Working through mutations in a nanobody against mouse acyl-coenzyme A thioesterase 9

The target is a HotDog ACOT-type domain of this mitochondrial enzyme: SYIEVLLPLGTDPELRDKYVTVQNTVRFGRILEDLDSLGVLVCYMHNHNHSTKMSPLSIVTVLVDKIDMCKHSLSPEQDIKFTGHVSWVGNTSMEVKMKMFQLHNDEKYWPVLDATFVMVARDSE

The starting binder is a nanobody (VHH): QVQLVESGGGLVQPGRSLRLSCAASGYTVEDYFYAWYRQAPGKQRELVASIGKYGAKAYADSVKGRFTISRDNGKNTVYLQMNSLKPEDTAVYYCNVLGRNYWGQGTQVTVSS

Here is the predicted structure of the unmutated complex.
Amino acid sequence: SYIEVLLPLGTDPELRDKYVTVQNTVRFGRILEDLDSLGVLVCYMHNHNHSTKMSPLSIVTVLVDKIDMCKHSLSPEQDIKFTGHVSWVGNTSMEVKMKMFQLHNDEKYWPVLDATFVMVARDSE
Amino acid sequence: QVQLVESGGGLVQPGRSLRLSCAASGYTVEDYFYAWYRQAPGKQRELVASIGKYGAKAYADSVKGRFTISRDNGKNTVYLQMNSLKPEDTAVYYCNVLGRNYWGQGTQVTVSS
Repeated sequence: SYIEVLLPLGTDPELRDKYVTVQNTVRFGRILEDLDSLGVLVCYMHNHNHSTKMSPLSIVTVLVDKIDMCKHSLSPEQDIKFTGHVSWVGNTSMEVKMKMFQLHNDEKYWPVLDATFVMVARDSE
Repeated sequence: QVQLVESGGGLVQPGRSLRLSCAASGYTVEDYFYAWYRQAPGKQRELVASIGKYGAKAYADSVKGRFTISRDNGKNTVYLQMNSLKPEDTAVYYCNVLGRNYWGQGTQVTVSS
């Protein structure tokens, strides 16, 4: 499974206000919350043959294996793109690889972050 | 007890618009991703759109450019604006809180001449 999420910091001022501080820096903690949610979404999409309506499973992040930032800090005024896919499947666990890109002035997305999350399905009852 | 109530479905002609609403009540924990799914007869339920806690959005390829997901936290409601509707969009539409097993009753959307 593969998913793409757009975060239009460059064109949506209301959204930008939620991700940018008064000191004009990007709130990385909120980015991490989005990545965690993306990991859950990717896992559900991978398991689409399961009955999610009647399933007692919840999916939680148990390990952030690696976060690798590129050399530039995040720009508060350029669009961000997240991508995610399942890279490995165990009995009750999945590894999700996620990437973050940011749009540059020449309209090319440049890699900014690679992340590997380990997600575990748990009995939610 | 969390309840999700979908509304706004109906019978419309191709090319028209509908706006679906998902009202959430009985918050027990926290805001997460909200998602719209749809299920046509004889087919599996598929993700249509999702919106994150801070407004990040994702869409299925089949609806990109036509559907827009949004939320109003003050009303505890998530919306799906569906423009340029096609017969292929005919389905029961469900909203859900991603990461939780809470499902609404669904709302029928039928796109037909």

The site on the target combines a strand spanning I3 to L7, helical residues between L15 and N49, and the stretch from P56 to S58. It offers both hydrophobic and charged side chains. Residues are numbered sequentially along each chain, without an antibody numbering scheme.

All structures and binding changes here are computed, and none is measured in the lab. Each trial mutates the working design, meaning the best binder so far, and its mutations are kept only if they improve on that design.

Trial 1 makes A56G+R100Q. Binder A56, in CDR2, rests against target L7, while R100, in CDR3, only grazes target Y44. Can this pair be regarded as beneficial for engagement of the target?

Prediction: No, it is strongly detrimental. The variant has no reliable bound pose. Glycine may remove useful packing and loosen CDR2, but the lost charge at position 100 could also matter.

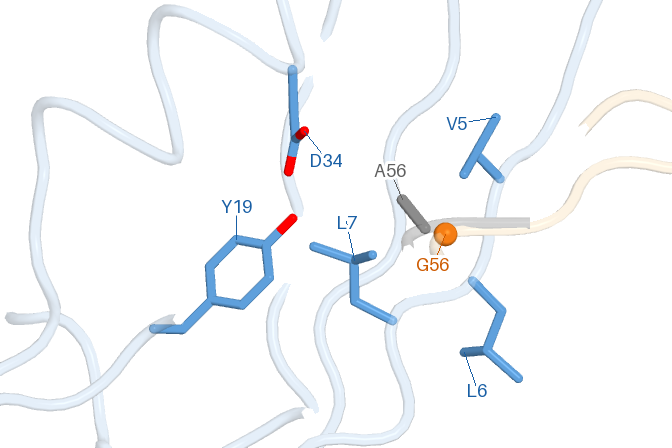
A56G beside target V5, L6, L7, Y19 and D34, with the old side chain gray, the new one orange and target residues blue. Only one of the repeated predictions is pictured each time, with dashes for its possible hydrogen bonds; the text goes by what most predictions agree on, which may be fewer bonds.

Trial 2 makes Y54V+N101D. Binder Y54, in CDR2, lies against target Y19, R30 and E33 and hydrogen bonds to E33. N101, in CDR3, hydrogen bonds to the backbone of target S55. Suppose both mutations were introduced. What would happen to binding?

Prediction: It would probably weaken greatly. No convincing complex emerges. Valine lacks tyrosine's reach and hydroxyl, and aspartate lacks asparagine's hydrogen bond donor, so either could be responsible.

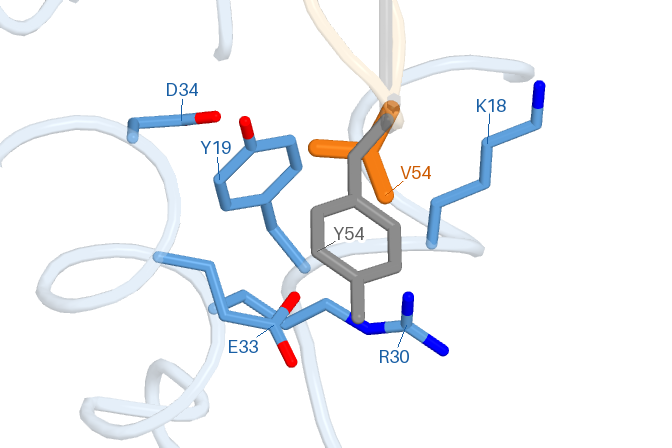
Y54V with target K18, Y19, R30, E33 and D34.

Trial 3 makes Y54N+G99I. Binder Y54 has the same three partners, and G99, in CDR3, brushes target V40, Y44 and S58. Is this pair expected to increase affinity?

Prediction: No; a large decrease is expected, and the placement of the binder becomes uncertain. Asparagine can hydrogen bond but probably cannot replace the ring's broad surface. The effect of isoleucine cannot be separated out.

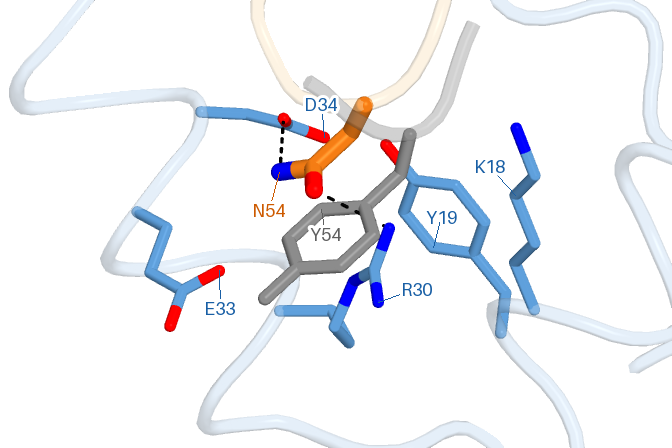
Y54N with target K18, Y19, R30, E33 and D34.

Trial 4 makes Y54K+K57R, both in CDR2. Binder Y54 sits on target Y19, R30 and E33, while K57 shares a backbone hydrogen bond with target L6. Can these mutations be regarded as beneficial?

Prediction: No, they are very harmful, leaving no trustworthy pose. Arginine keeps the charge at position 57 and could in principle make the same backbone bond, so the missing tyrosine is the likelier cause.

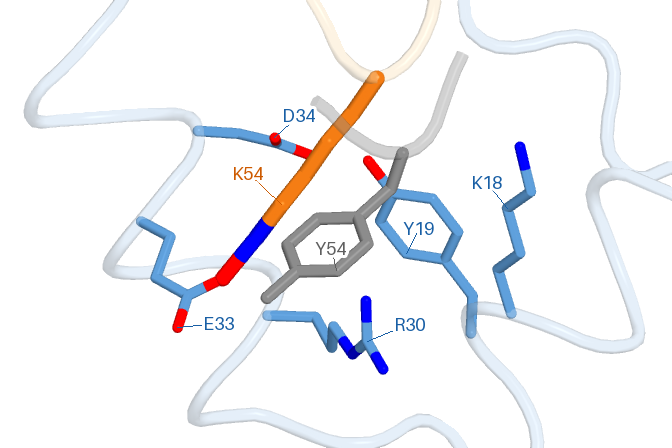
Y54K with target K18, Y19, R30, E33 and D34.

Trial 5 makes A58R alone. This CDR2 alanine packs against target I3. Suppose arginine took its place. What would happen to binding?

Prediction: It would probably become much weaker. The binder finds no dependable position. The nearby target residues I3, V5, L38, L41 and M45 are hydrophobic, and a long, charged side chain plausibly suits neither the space nor the chemistry.

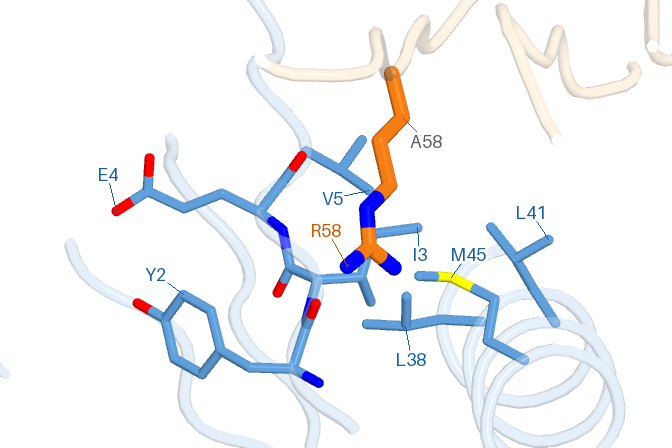
A58R overlaid on the earlier design's pose, with target I3, V5, L38, L41 and M45.

Trial 6 makes Y54N+A56K. Binder Y54 covers target Y19, R30 and E33, and A56 touches target L7. Is an increase in affinity expected?

Prediction: No; a steep decrease is expected, with no credible binding arrangement. Besides the loss of the ring, burying lysine's charge near target V5 and L7 may be costly, even with target D34 close by.

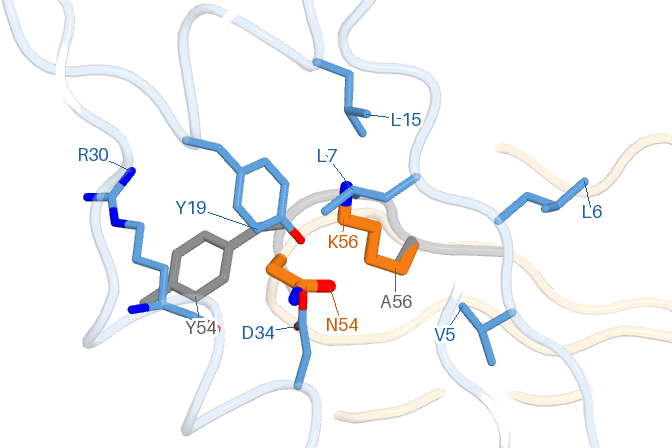
Y54N+A56K overlaid on the earlier design's pose, with target V5, L7, Y19, R30 and D34.

Trial 7 makes F33I+G55S. Binder F33, in CDR1, leans on target S37, and G55, in CDR2, has only glancing contact with target L15. Can this pair be regarded as helpful for engagement?

Prediction: No, it is severely detrimental, and the complex is poorly defined. Isoleucine may fit the helix less well than a flat ring, or the CDR2 turn may need glycine's backbone freedom.

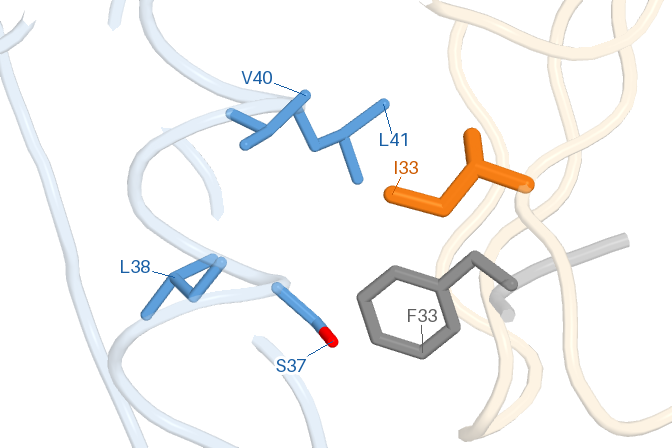
F33I with target S37, L38, V40 and L41.

Trial 8 makes N101W, replacing the binder asparagine that hydrogen bonds to the backbone of target S55. Suppose this mutation were introduced. What would happen to binding?

Prediction: Probably little change at all, so the starting sequence remains the working design. W101 packs against target M54 and S55. Elsewhere, binder F33 gains contact with target L41, and binder Q44 touches target N49 and hydrogen bonds to its backbone. The new contacts may simply offset the lost bond.

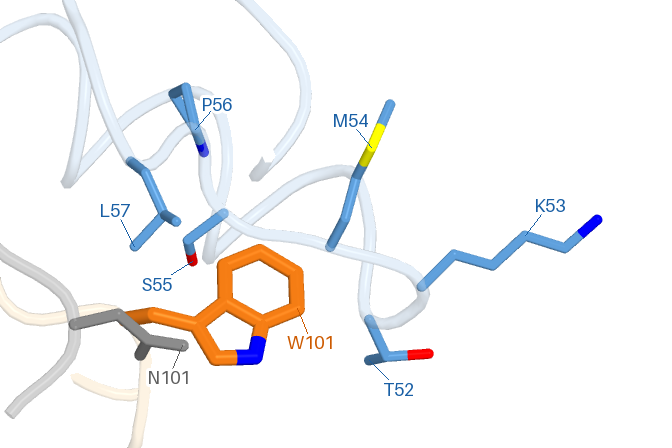
N101W with target K53, M54, S55, P56 and L57.

Trial 9 makes Y54R alone, at the binder tyrosine that contacts target Y19, R30 and E33. Is it expected to increase affinity?

Prediction: No; a large decrease is expected, and no reliable pose remains. Arginine could in principle pair with target E33, but it would also approach the positive R30. As the only mutation, it suggests that a possible salt bridge is no substitute for the tyrosine.

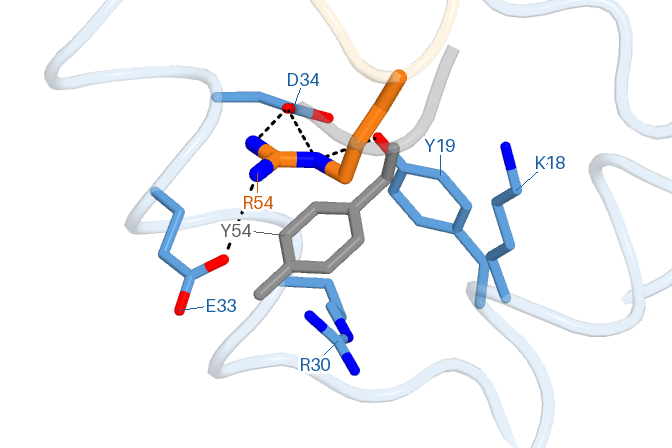
Y54R with target K18, Y19, R30, E33 and D34.

Trial 10 makes Y54F+G99E. Binder Y54 both packs against and hydrogen bonds to target E33, while G99 skims target V40, Y44 and S58. Can the pair be regarded as beneficial?

Prediction: No, it is highly detrimental, with no settled binding mode. Phenylalanine keeps the ring and drops the hydroxyl, which might implicate the hydrogen bond. However, the new glutamate could do the damage by itself, so the hydroxyl's value stays unresolved.

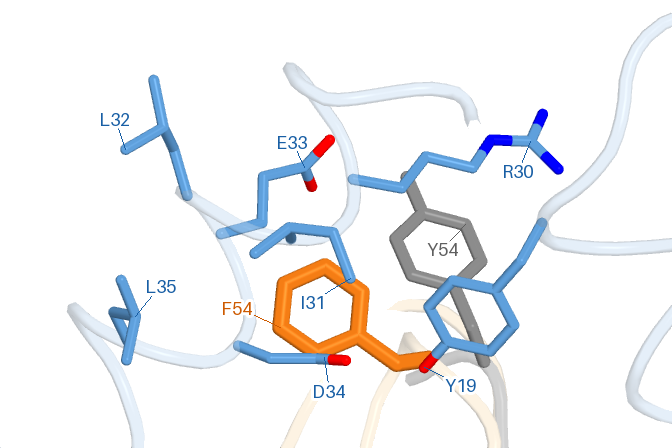
Y54F overlaid on the earlier design's pose, with target Y19, R30, E33 and D34.

Trial 11 makes A56L, at the binder alanine resting on target L7. Suppose leucine were placed here. What would happen to binding?

Prediction: It would likely improve, and A56L enters the working design. L56 keeps the contact with target L7 and adds V5, D34, L38 and F82. It appears to fill a mostly hydrophobic pocket between strand and helix that alanine leaves partly empty.

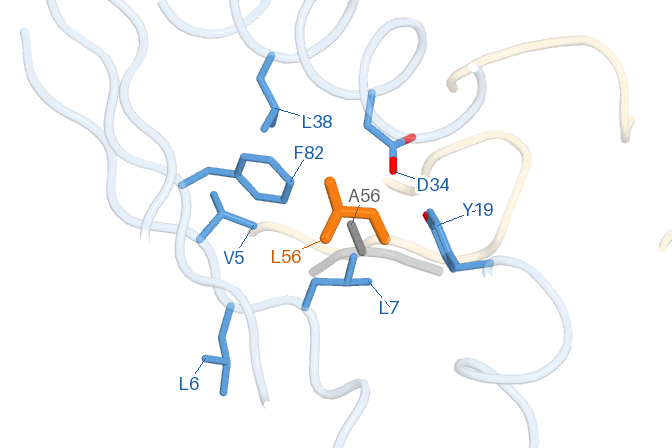
A56L with target V5, L7, D34, L38 and F82.

Trial 12 makes L56Y+N101L. Binder L56 occupies that pocket. In the current working design, N101 lies against target P56 and L57 and hydrogen bonds to the P56 backbone. Is this pair expected to increase affinity?

Prediction: No; a sharp decrease is expected, without a convincing pose. Tyrosine may be too long and rigid to enter from position 56. Leucine also gives up the bond at position 101, although N101W tolerated a similar loss.

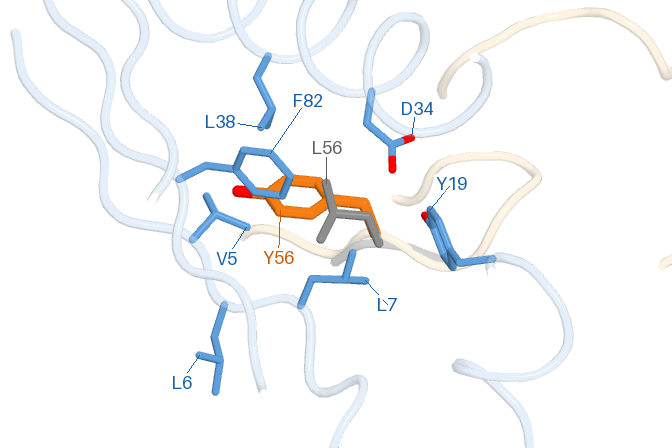
L56Y overlaid on the earlier design's pose, with target V5, L7, D34, L38 and F82.

Trial 13 makes Y54H. Binder Y54 still packs against target Y19, R30 and E33 and hydrogen bonds to E33. Can histidine be regarded as beneficial here?

Prediction: No, it is strongly detrimental, and the binder cannot be placed with confidence. Histidine is aromatic and can hydrogen bond, but its smaller ring probably cannot span the same partners.

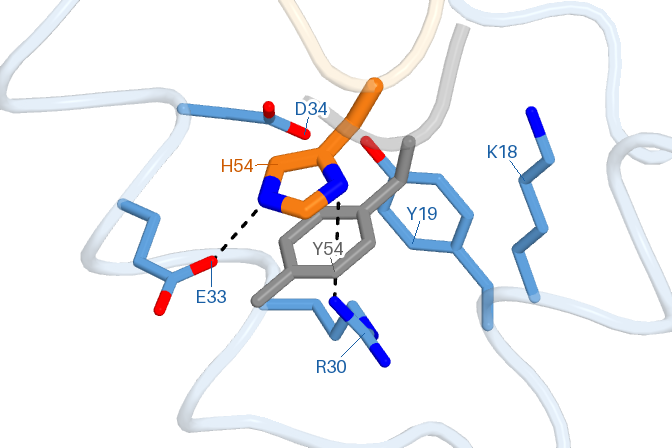
Y54H with target K18, Y19, R30, E33 and D34.

Trial 14 makes Y54P, replacing the same binder side chain on target Y19, R30 and E33. Suppose proline were introduced. What would happen to binding?

Prediction: It would probably weaken drastically. Again there is no dependable complex. Proline offers neither the aromatic surface nor the hydroxyl, and it may also distort CDR2.

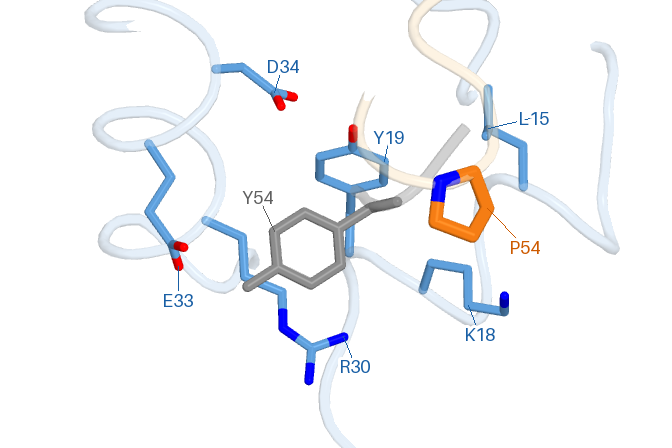
Y54P overlaid on the earlier design's pose, with target Y19, R30, E33 and D34.

Trial 15 makes L98V+G99R in CDR3. In the working design, L98 packs against target S37 and V40, and G99 shares a backbone hydrogen bond with target I59. Is this pair expected to increase affinity?

Prediction: Yes, an increase is expected, and both mutations join A56L in the working design. V98 rests on target V40 and L41, and R99 forms a salt bridge with target D36. Binder F33 gains contact with target L38, and binder L47 with target M45. Binder N101 loses its contacts with target P56 and picks up target Y44. The charge pairing is a plausible source of the gain, but the smaller valine may also help the loop settle, and neither is tested alone.

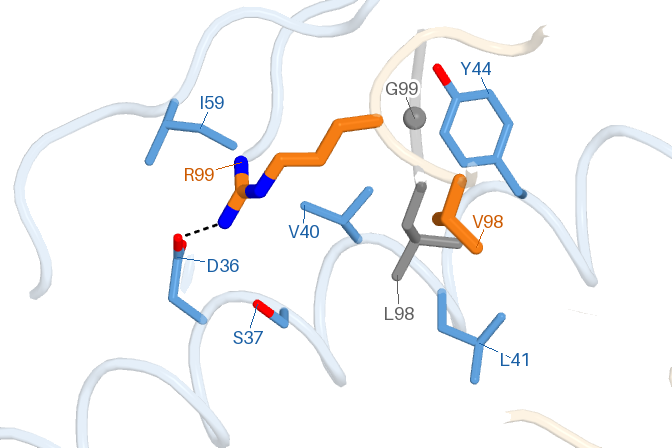
L98V+G99R with target D36, S37, V40, L41 and I59.

Trial 16 makes G52Y+L56A in CDR2. Binder G52 has no consistent contact with the target, while L56 packs against target V5, L7, D34, L38 and F82. Can this pair be regarded as beneficial?

Prediction: Yes, it is beneficial, and both mutations are carried forward. Y52 packs against target V5, S37 and L38, while A56 only brushes its surroundings. Binder K57 regains its backbone bond with target L6, and binder F33 and L47 reach target L41 and I3, respectively. Binder F33 leaves target L38, and binder V98 leaves target V40.

Because Y52 takes over two of leucine's partners, it seems to cover part of the same hydrophobic patch from another direction. Alanine may make room for it, though only the pair is tested.

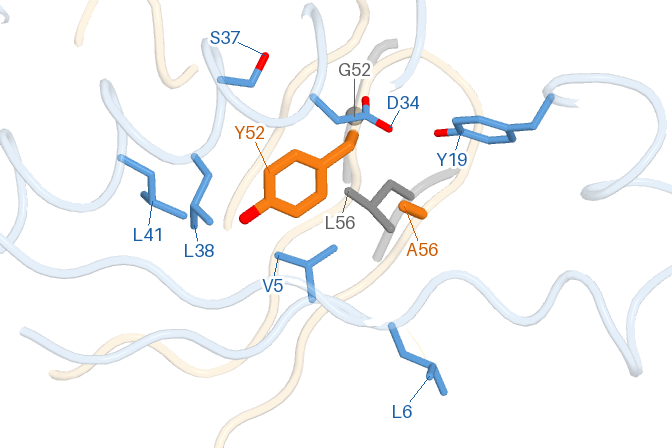
G52Y+L56A with target V5, L6, D34, S37 and L38.

Trial 17 makes S50T+N101T. Binder S50, in CDR2, lightly touches target L41, and N101 packs against target Y44. Suppose both became threonine. What would happen to binding?

Prediction: It would probably weaken greatly, so neither mutation is kept. T50 still just grazes target L41, while T101 keeps target Y44 and adds a hydrogen bond to the target S55 backbone. Binder Y52 and R99 gain packing on target D34 and V40, respectively. However, R99 loses a hydrogen bond to target S37, and binder W103 loses contact with target H48. These mixed changes do not explain so large a drop.

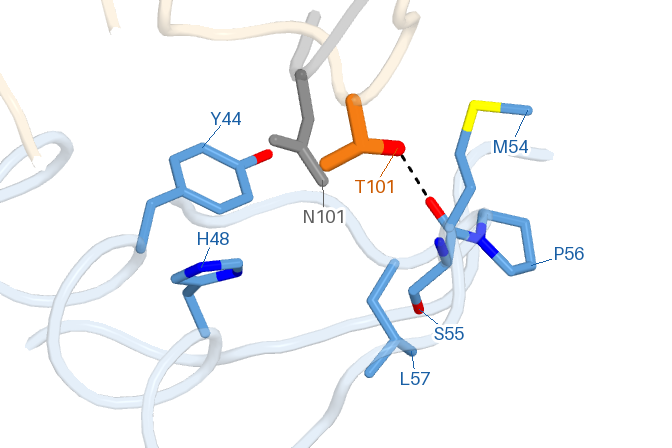
N101T with target Y44, H48, S55, P56 and L57.

The best design overall comes from trial 16 and differs from the start by G52Y+L98V+G99R, with position 56 back at alanine. It is predicted to bind far better than the starting nanobody, with a confidently modelled interface. Its sequence is: QVQLVESGGGLVQPGRSLRLSCAASGYTVEDYFYAWYRQAPGKQRELVASIYKYGAKAYADSVKGRFTISRDNGKNTVYLQMNSLKPEDTAVYYCNVVRRNYWGQGTQVTVSS

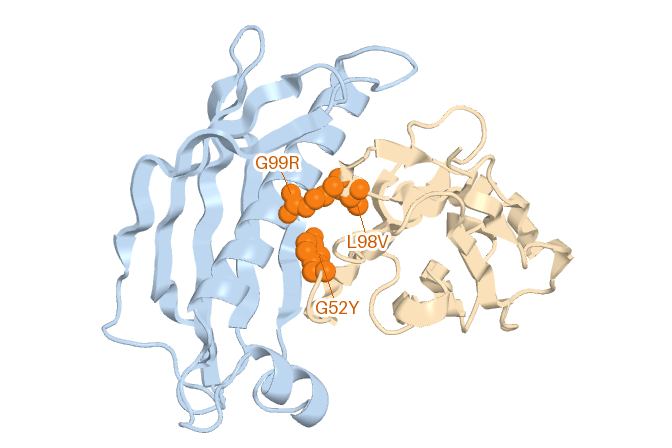
The whole final complex, with the target pale blue, the binder pale orange and side chains that differ from the start as orange spheres.

The predictions favor a binder that covers the target's hydrophobic surface and pairs with the acidic residues around it. The best-supported requirement is tyrosine at binder position 54, against target Y19, R30 and E33. Every variant replacing it fares far worse, including those with arginine, histidine or proline as the only change. The patch around target V5 and L38 favors a large, uncharged side chain, either leucine at binder position 56 or, better, tyrosine at 52 with alanine at 56.

In the final model, binder F33, L47 and V98 supply hydrophobic packing on target L41, while framework Y37 and W103 rest on target H48. Positive side chains meet the acids: binder K53 with target E33, binder R99 with target D36, and binder K64 with target E4. Binder K57 holds the target strand through its backbone. Apart from R99's arrival alongside V98, these roles rest mainly on modelled contacts.

The predictions argue against replacing Y54 or putting arginine at binder position 58, where alanine fits against the hydrophobic strand. Glycine, lysine and tyrosine at position 56, F33I+G55S and S50T+N101T also call for caution, although each loss comes from a double mutation and cannot be assigned to one residue.